A glutamate, set just after a proline in a loop, was the most distinctive residue of this site on a cystatin-B-like protein from the sucker family, Catostomidae. The loop followed a helix, and nearby strands and a tyrosine-proline pair completed the surface. The binder was an antibody Fv.

Target sequence: MDQQQNGGWSVVESATPEVQNICNKVKTQVEAFIPEVAFDHFTAVSFAHQTGKRMNFVIKVDVETSVSVHVMVSAALPGYPEDLKVLRIQYPKSSSDPLQPF

Starting heavy and light chains: VH: QVQLQQSGAELARPGASVKLSCKATGYTSNYLVGQWVKQRPGQGMEWIGAIPSFDGKTRYTQKFKGKATLTADKSSSTAFMQLRSLASEDSAVYYCARRPATVTEKRGIYWGQGTTLTVSS VL: QAVVTQESALTTSPGETVTLTCRSSTGAVTEGNSPNWVQEKPDHLFTGLIGGTSNRMPGVPARFSGSLIGDKAALTITGAQTEDEAIYFCALWFNHHLVFGGGTKLTVL

The predicted pose of the binder on its target:
């Protein structure tokens, strides 16, 4: 994974099936930040990644019409994609809000 | 800083309905997850339910289904709870509670000052 | 269905460390229950202390800390003060529903 832009973060890209799998694995962790809310939809839209001693992702996830959550996810290398941890979220976000590491 | 201002005390007759309000100040977003709690002496704290401002989906404790209706007005940052078919057991202090506007950590809940409801026959 | 259980009363003295506990009838309390602690003082003064097991609300004194101890959530007051005399409620999330314990009356003598 490329790590040299914006402090070692990649450009933002459209989500892939692999990124969607990451989201599926961490959905429960994301919901724990806002336990009143159960997400009926949890669809990755875009992401950026950063590779070093850890594999890090920032992911835009659509959860409702025009509403998203931005999720910071981390995993140790080697070991990725095991033991994914949600570090923090931003919710709610507009689906048009730009995605950037936070 | 978010502050929650609840509507004033209510006196009602059995069988009536009441609508309690909870306005957030210091917060201009049309998002807040609104929650409601009932407190009676000897009965402890009972969570009534919650409504997020954005998706309108509600969750109720089973006991309060049919008794309470939660709504929200995003433009005024105000959450509402209507209690119907009032009876003496509905006399209580009702609190609204809300989560911070942006959730970047697993934080607790902000509380309103409570609204006393008295149902007298 | 879940029942959340707390000590009904505890007594401590100024300067002492006291720990309040919160147990679940469904099993061990975990991070997934997102334990919350709330202080009630006279005149219905409710103050959120802790959320997400250990995260202190803004303005809450550092002497208040939250943790998981064994199968329970815990609120620890390190160096209790007389103004800490209050009722402390624990609340746990179960499948997007919040359940309160009965509250612990803390007396500081």
């Amino acid at each position: 994974m490329d790590q040299q832009q914006n402090g070692g973060w990649s450009v933002v890209e459209s989500a892939t099936p692999e990124v969607q799998n990451i989201c599926n694995k961490v959905k429960t962790q994301v919901e724990a930040f806002i336990p009143e809310v159960a997400f009926d939809h949890f669809t990755a839209v875009s992401f950026a990644h950063q590779t070093g001693k850890r594999m890090n992702f920032v992911i835009k996830v659509d959860v409702e019409t025009s509403v998203s959550v931005h999720v910071m996810v981390s995993a140790a290398l080697p070991g990725y994609p095991e033991d994914l941890k949600v570090l923090r979220i931003q919710y709610p976000k507009s689906s048009s809000d730009p995605l950037q590491p936070f | 800083q978010v502050q929650l201002q609840q509507s004033g005390a209510e006196l009602a007759r059995p069988g009536a309905s009441v609508k309690l309000s909870c306005k957030a100040t210091g917060y201009t977003s049309n998002y807040l997850v609104g929650q409601w709690v009932k407190q009676r002496p000897g009965q402890g704290m009972e969570w009534i339910g919650a409504i997020p401002s954005f998706d309108g989906k509600t969750r109720y404790t089973q006991k309060f289904k049919g008794k309470a209706t939660l709504t929200a007005d995003k433009s005024s940052s105000t959450a509402f709870m209507q209690l119907r078919s009032l009876a003496s057991e509905d006399s209580a202090v009702y609190y609204c509670a809300r989560r911070p506007a942006t959730v970047t950590e697993k934080r607790g809940i902000y509380w309103g000052q409570g609204t006393t409801l008295t149902v007298s026959s | 269905q879940a029942v959340v259980t707390q000590e009904s009363a505890l007594t401590t003295s100024p300067g002492e460390t006291v720990t309040l506990t919160c147990r679940s009838s469904t099993g061990a309390v975990t991070e997934g229950n997102s334990p919350n602690w709330v202080q009630e003082k006279p005149d219905h003064l409710f103050t959120g202390l802790i959320g997400g097991t250990s995260n202190r609300m803004p303005g809450v004194p550092a002497r208040f800390s939250g943790s998981l101890i064994g199968d329970k959530a815990a609120l620890t007051i390190t160096g209790a003060q007389t103004e800490d005399e209050a009722i402390y409620f624990c609340a746990l999330w179960f499948n997007h529903h919040l359940v309160f314990g009965g509250g612990t009356k803390l007396t500081v003598l």

All structures and all changes in binding were computed, and none was checked by experiment. Numbering runs sequentially along each chain, without an antibody scheme.

In the starting model, that glutamate, target Glu36, formed a salt bridge with heavy Arg99 and a hydrogen bond with heavy Gln35, and lay against heavy Val33, heavy Ala50 and light Trp93. Each variant was made from, and compared with, the best design so far, called the incumbent.

## Variant 1: light W93L

The binder bearing light W93L was predicted to engage the target far less tightly than the incumbent. In CDR-L3, Trp93 had rested against target Pro35 and Glu36. With leucine, the model found no reliable placement for the binder, so new contacts could not be read. A small branched side chain probably could not replace the broad indole face.

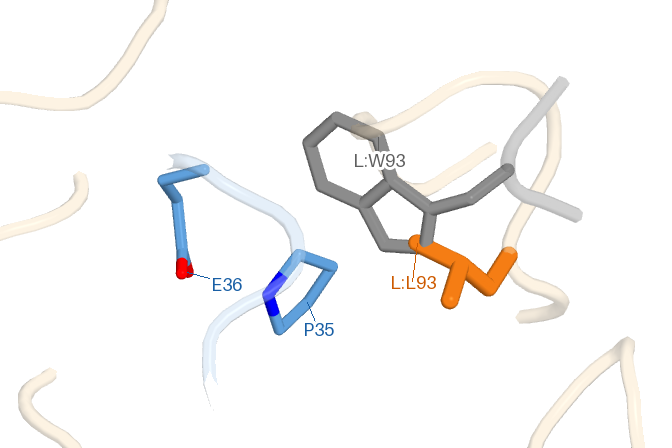
Light W93L beside target Pro35 and Glu36, with the old side chain in gray, the new one in orange and target residues in blue. Throughout, dashed lines are the polar contacts of just the one model drawn; the discussion ignores those that don't recur across predictions.

## Variant 2: light H96F

What light H96F did to predicted binding was reduce it sharply. His96, also in CDR-L3, had touched target Glu31 and Ala38 and hydrogen-bonded to the backbone of target Pro35 and Val37. A phenylalanine ring cannot make those bonds, a plausible reason for the loss, although this complex was also too uncertain to inspect. The starting design remained the incumbent.

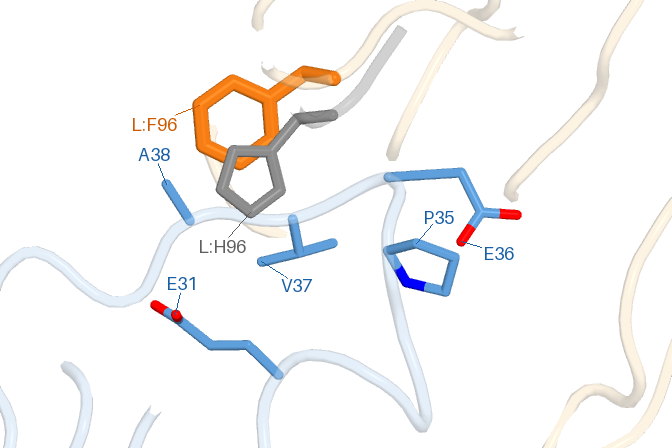
Light H96F with target Glu31 and the loop from Pro35 to Ala38.

## Variant 3: heavy K106N

What heavy K106N produced in the model was essentially unaltered binding. Lys106 in CDR-H3 had lain against Ala32 and Phe33 of the target helix. The shorter asparagine made no lasting contact, while heavy Arg99 gained packing against target Glu36. The lysine's contacts appeared dispensable, but the swap was not kept.

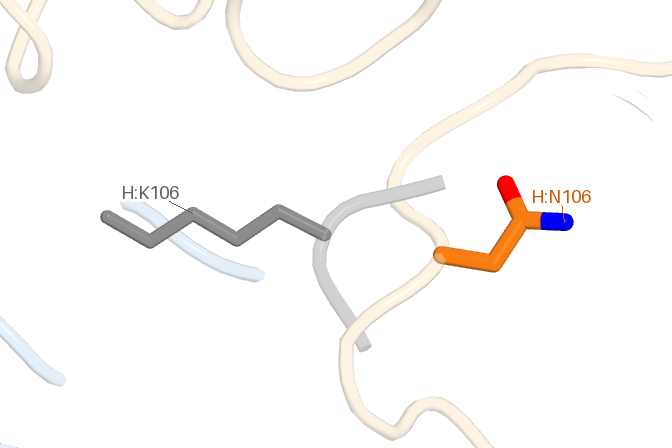
Heavy K106N, with the old binder laid onto the new pose and no target residue near enough to draw.

## Variant 4: heavy P52L and A101L

For heavy P52L with heavy A101L, the model expected binding to rise. In CDR-H2, Leu52 met target Val37 just as proline had. In CDR-H3, Ala101 had only grazed target Tyr91 and Pro92, whereas leucine settled against both and reached target Ile34. Elsewhere, heavy Lys57 moved its salt bridge from target Asp40 to Glu64, and heavy Val103 lost its packing against target Phe33.

Fuller coverage of a nonpolar patch was a likely explanation, but neither swap was tested alone, so neither could take the credit. Both entered the new incumbent.

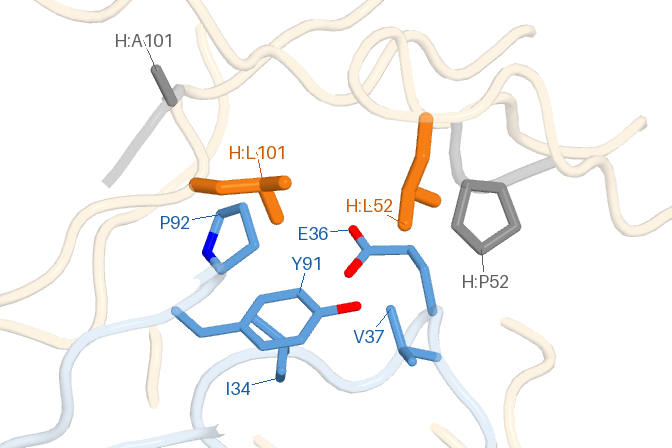
Heavy P52L and A101L with target Ile34, Glu36, Val37, Tyr91 and Pro92.

## Variant 5: heavy L52F and V103P

The mutant with heavy L52F and V103P was expected to bind less avidly than the incumbent. Phe52 kept the contact with target Val37 and extended to Tyr91 and Pro92. In CDR-H3, Val103 had brushed target Ile89, and proline leaned on Gln90 instead. Heavy Phe54 lost touch with target Val67.

The larger ring may have crowded its neighbor, or proline may have constrained the loop unfavorably. The pair could not distinguish these possibilities, and both swaps were dropped.

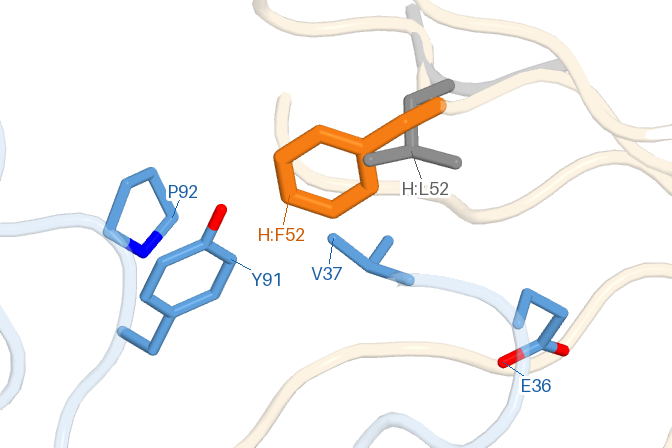
Heavy L52F with target Glu36, Val37, Tyr91 and Pro92.

## Variant 6: heavy F54Y and light H96F

Combining heavy F54Y with light H96F seemed to hurt predicted binding. Phe54 in CDR-H2 had packed against target Val67 and Pro92, but tyrosine held no stable contact. Light Phe96 still lay against target Val37 and Ala38, without histidine's hydrogen bonds to the backbone of target Pro35 and Val37. This fitted the idea that those bonds mattered, although the tyrosine could also have contributed. Neither swap was retained.

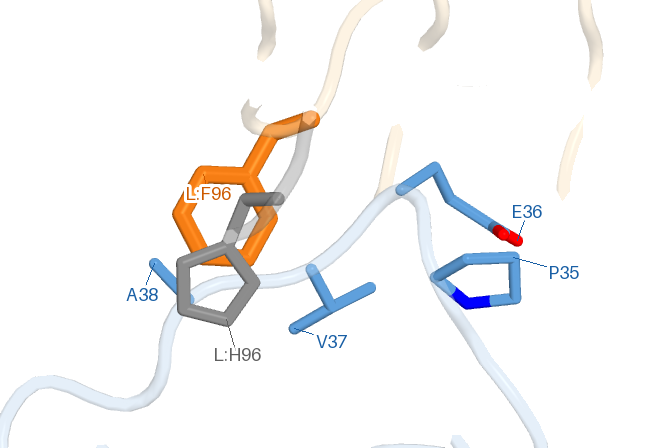
Light H96F with target Pro35, Glu36, Val37 and Ala38.

## Variant 7: heavy F54L

The binder bearing heavy F54L engaged the target, in the model, about as tightly as the incumbent. Leucine preserved the contact with target Pro92 and gave up the one with Val67. A smaller hydrophobic side chain apparently sufficed here, but with no gain, phenylalanine stayed.

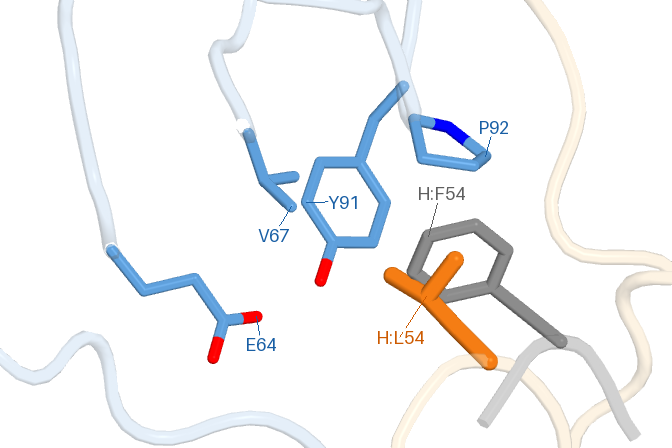
Heavy F54L with target Glu64, Val67, Tyr91 and Pro92.

## Variant 8: heavy Y31M

What heavy Y31M did to computed binding was essentially nothing. Tyr31 in CDR-H1 had rested on target Pro92, while methionine found no consistent partner. Heavy Phe54 meanwhile exchanged target Val67 for Tyr91. The tyrosine may have been expendable because other binder residues also covered that proline. The incumbent stood.

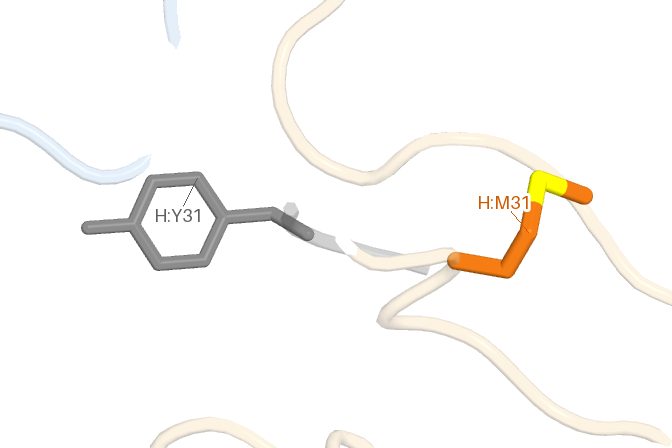
Heavy Y31M, with the old binder superimposed on the new pose and no target residue within drawing range.

## Variant 9: heavy I109Y

What heavy I109Y produced was tighter predicted binding. Ile109 in CDR-H3 had made no persistent contact with the target, but tyrosine formed a hydrogen bond to target Glu36. Heavy Gln35 lost its own hydrogen bond to that glutamate, and heavy Lys57 regained a salt bridge with target Asp40.

Tyrosine is longer than isoleucine and ends in a hydroxyl well suited to a carboxylate. The glutamate had thus changed partners, perhaps for a better placed one. This variant became the incumbent.

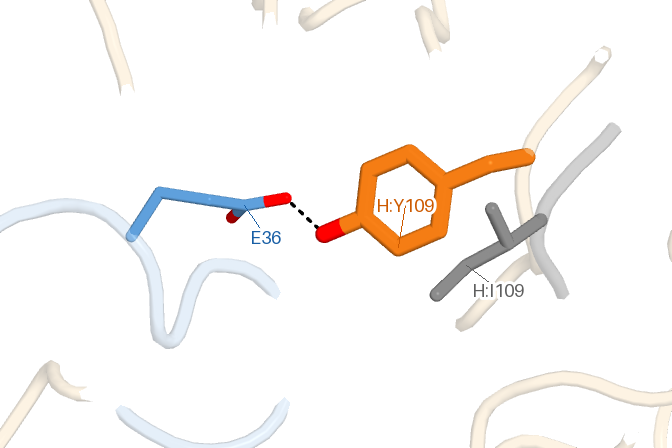
Heavy I109Y with target Glu36.

## Variant 10: light P35A

For light P35A, the model expected binding to hold. Neither proline nor alanine at this CDR-L1 position made a sustained contact with the target. Removing the ring apparently disturbed little that the interface depended on, and the swap was not carried forward.

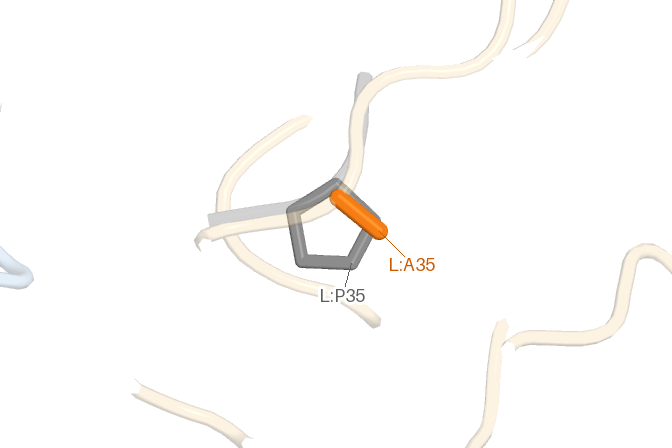
Light P35A, with no target residue close enough to show.

## Variant 11: heavy T104V

The heavy T104V mutant was predicted to bind much as the incumbent did. Thr104 in CDR-H3 had skimmed target Phe33, Leu87, Arg88 and Ile89. Valine, similar in shape but nonpolar, nestled against target Phe33, Ile34 and Ile89. Backbone hydrogen bonds also appeared between it and target Ile89, and between heavy Thr102 and target Tyr91. The contacts did not explain why a closer fit brought no gain. Threonine stayed.

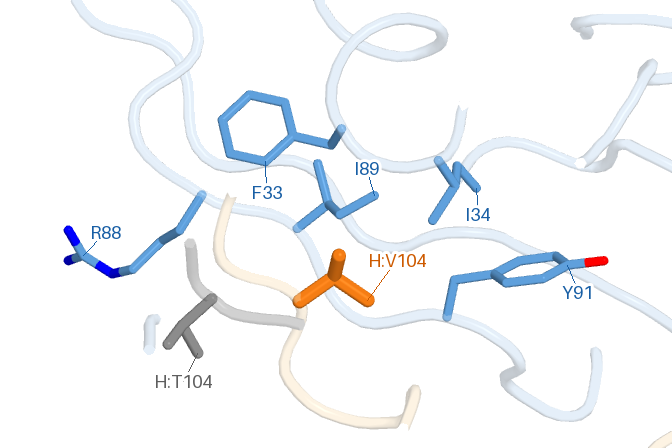
Heavy T104V with target Phe33, Ile34, Arg88, Ile89 and Tyr91.

## Variant 12: heavy D55M

The heavy D55M swap seemed to do little to modelled binding. Asp55 in CDR-H2 had placed a negative charge near target Glu64. Methionine removed that charge and packed against the glutamate, while heavy Lys57 gained packing against target Val37 and Glu64 and a hydrogen bond to the backbone of Ala38. Perhaps water or that lysine had already softened the repulsion. The incumbent was unchanged.

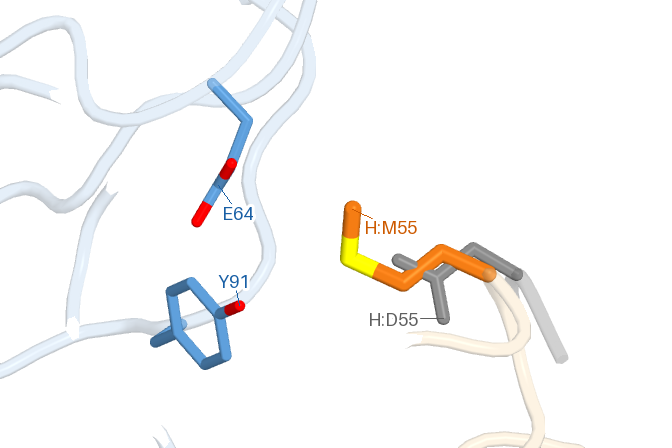
Heavy D55M with target Glu64 and Tyr91.

## Variant 13: heavy R99L

The binder bearing heavy R99L was computed to hold the target less tightly than the incumbent. Arg99 in CDR-H3 had paired with target Glu36 and hydrogen-bonded to the backbone of target Phe33. Leucine did not reliably touch the target, and the salt bridge from heavy Lys57 to target Asp40 also disappeared. A glutamate enclosed by an interface probably needed a positive partner to offset the water it lost. Arginine was retained.

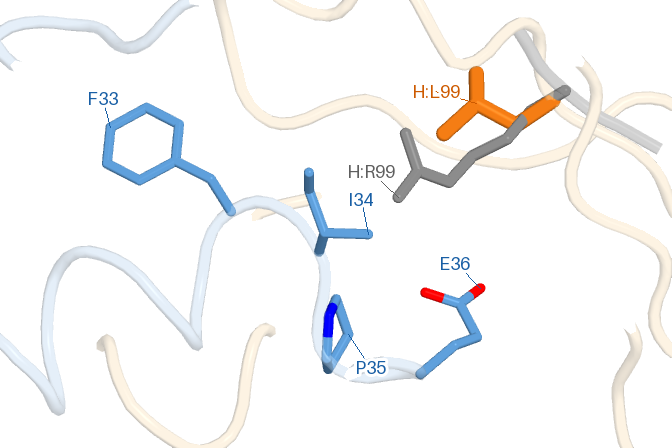
Heavy R99L with target Phe33, Ile34, Pro35 and Glu36.

## Variant 14: light W93R

What light W93R did to predicted binding was reduce it greatly. Arginine packed against target Glu31 and Pro35, forming a salt bridge with the former and a hydrogen bond to the backbone of the latter. Tryptophan's contact with target Glu36 was gone, although heavy Gln35 now packed there.

The new polar contacts apparently could not compensate. Taken with the leucine result, this suggested that the position needed the size and flat shape of the indole, which stayed in the incumbent.

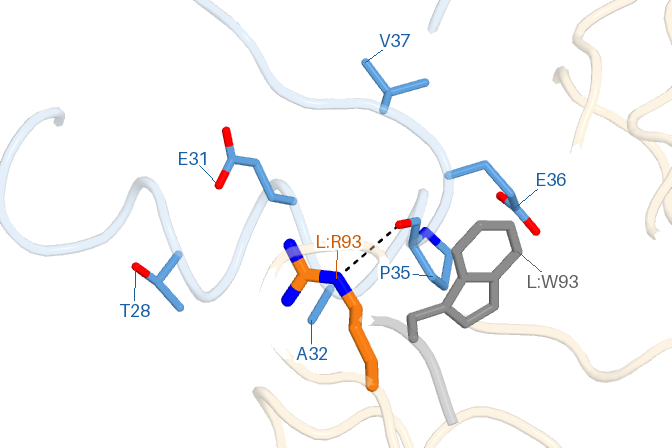
Light W93R with target Thr28, Glu31, Ala32, Pro35, Glu36 and Val37.

## Variant 15: heavy Y31M and T102Y

What heavy Y31M and T102Y produced together was little change in expected binding. Met31 only brushed target Pro92, where tyrosine had packed. In CDR-H3, Thr102 had scarcely reached target Tyr91, while the new tyrosine lay against Tyr91 and Pro92. Heavy Val103 added a backbone hydrogen bond with target Tyr91. Since Y31M alone had been neutral in an earlier incumbent, extra coverage here seemed to offer little. Neither swap was kept.

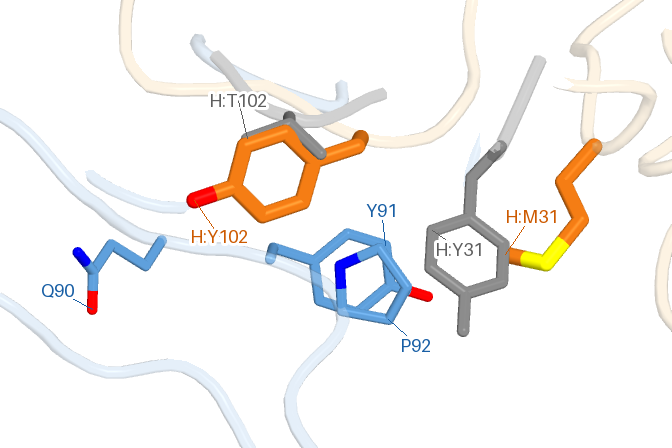
Heavy Y31M and T102Y with target Gln90, Tyr91 and Pro92.

## Variant 16: heavy R99D and light W93A

For heavy R99D with light W93A, the model expected binding to fall steeply. Aspartate lost arginine's bonds to target Glu36 and Phe33 and reversed the charge. Alanine left only a glancing contact with target Pro35 in place of tryptophan's packing.

Heavy Arg59 and Arg107 found the backbone of target Glu36 and Phe33, respectively, and light Ser34 met target Pro35, without making up the loss. Both swaps probably contributed, in unknown shares, and both were discarded.

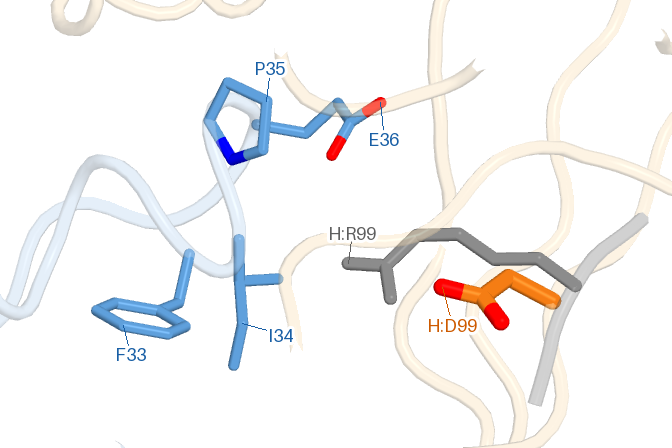
Heavy R99D with target Phe33, Ile34, Pro35 and Glu36.

## Variant 17: light G32L

The light G32L mutant was predicted to bind more avidly than the incumbent. Gly32 in CDR-L1 had hardly touched target Ala32, whereas leucine lay against Thr28 and Gln29 of the target helix. Light His96 gained a hydrogen bond to target Glu31, and heavy Lys57 lost its salt bridge with target Asp40. Polar residues also offer carbon surfaces, and covering these probably extended the interface usefully. The swap was kept.

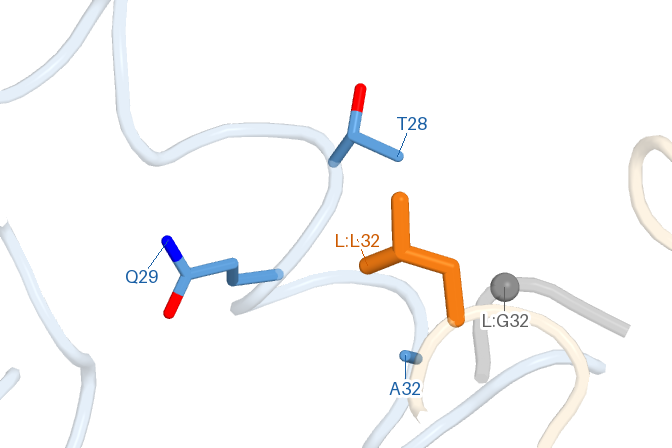
Light G32L with target Thr28, Gln29 and Ala32.

## The final design and the target's preferences

Variant 17 was the overall best, carrying heavy P52L, A101L and I109Y with light G32L. It was predicted to bind far better than the start, and its interface was modelled with confidence.

Final heavy and light chains: VH: QVQLQQSGAELARPGASVKLSCKATGYTSNYLVGQWVKQRPGQGMEWIGAILSFDGKTRYTQKFKGKATLTADKSSSTAFMQLRSLASEDSAVYYCARRPLTVTEKRGYYWGQGTTLTVSS VL: QAVVTQESALTTSPGETVTLTCRSSTGAVTELNSPNWVQEKPDHLFTGLIGGTSNRMPGVPARFSGSLIGDKAALTITGAQTEDEAIYFCALWFNHHLVFGGGTKLTVL

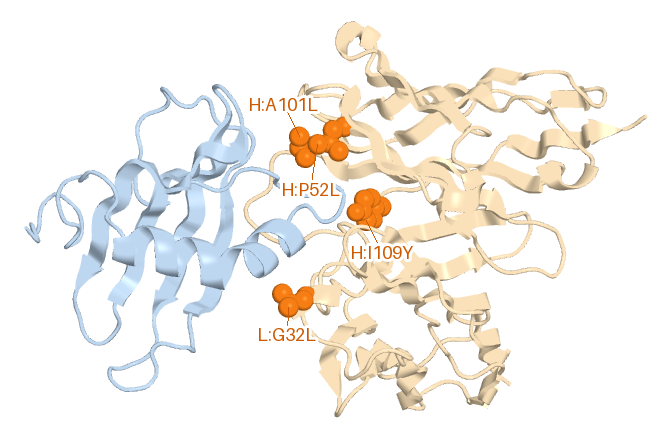
The whole final complex, with the target in pale blue, the binder in pale orange and side chains that differ from the start as orange spheres.

Above all, the predictions favored a precise fit around target Glu36 and its loop. That meant a positive arginine at heavy 99, a hydrogen-bonding tyrosine at heavy 109, a broad tryptophan at light 93 and a histidine at light 96 to bond with the loop's backbone. Around this core they favored leucines: at light 32 against the target helix and, as a pair, at heavy 52 and 101 against target Val37, Tyr91 and Pro92.

The swaps to leucine at heavy 54 and those tried at heavy 31, 55, 102, 104 and 106 and light 35 were tolerated without benefit, even when they added contacts. The predictions argued against combining phenylalanine at heavy 52 with proline at heavy 103, removing the positive charge at heavy 99, giving up the hydrogen bonds at light 96, or trading light Trp93 for a smaller or charged side chain.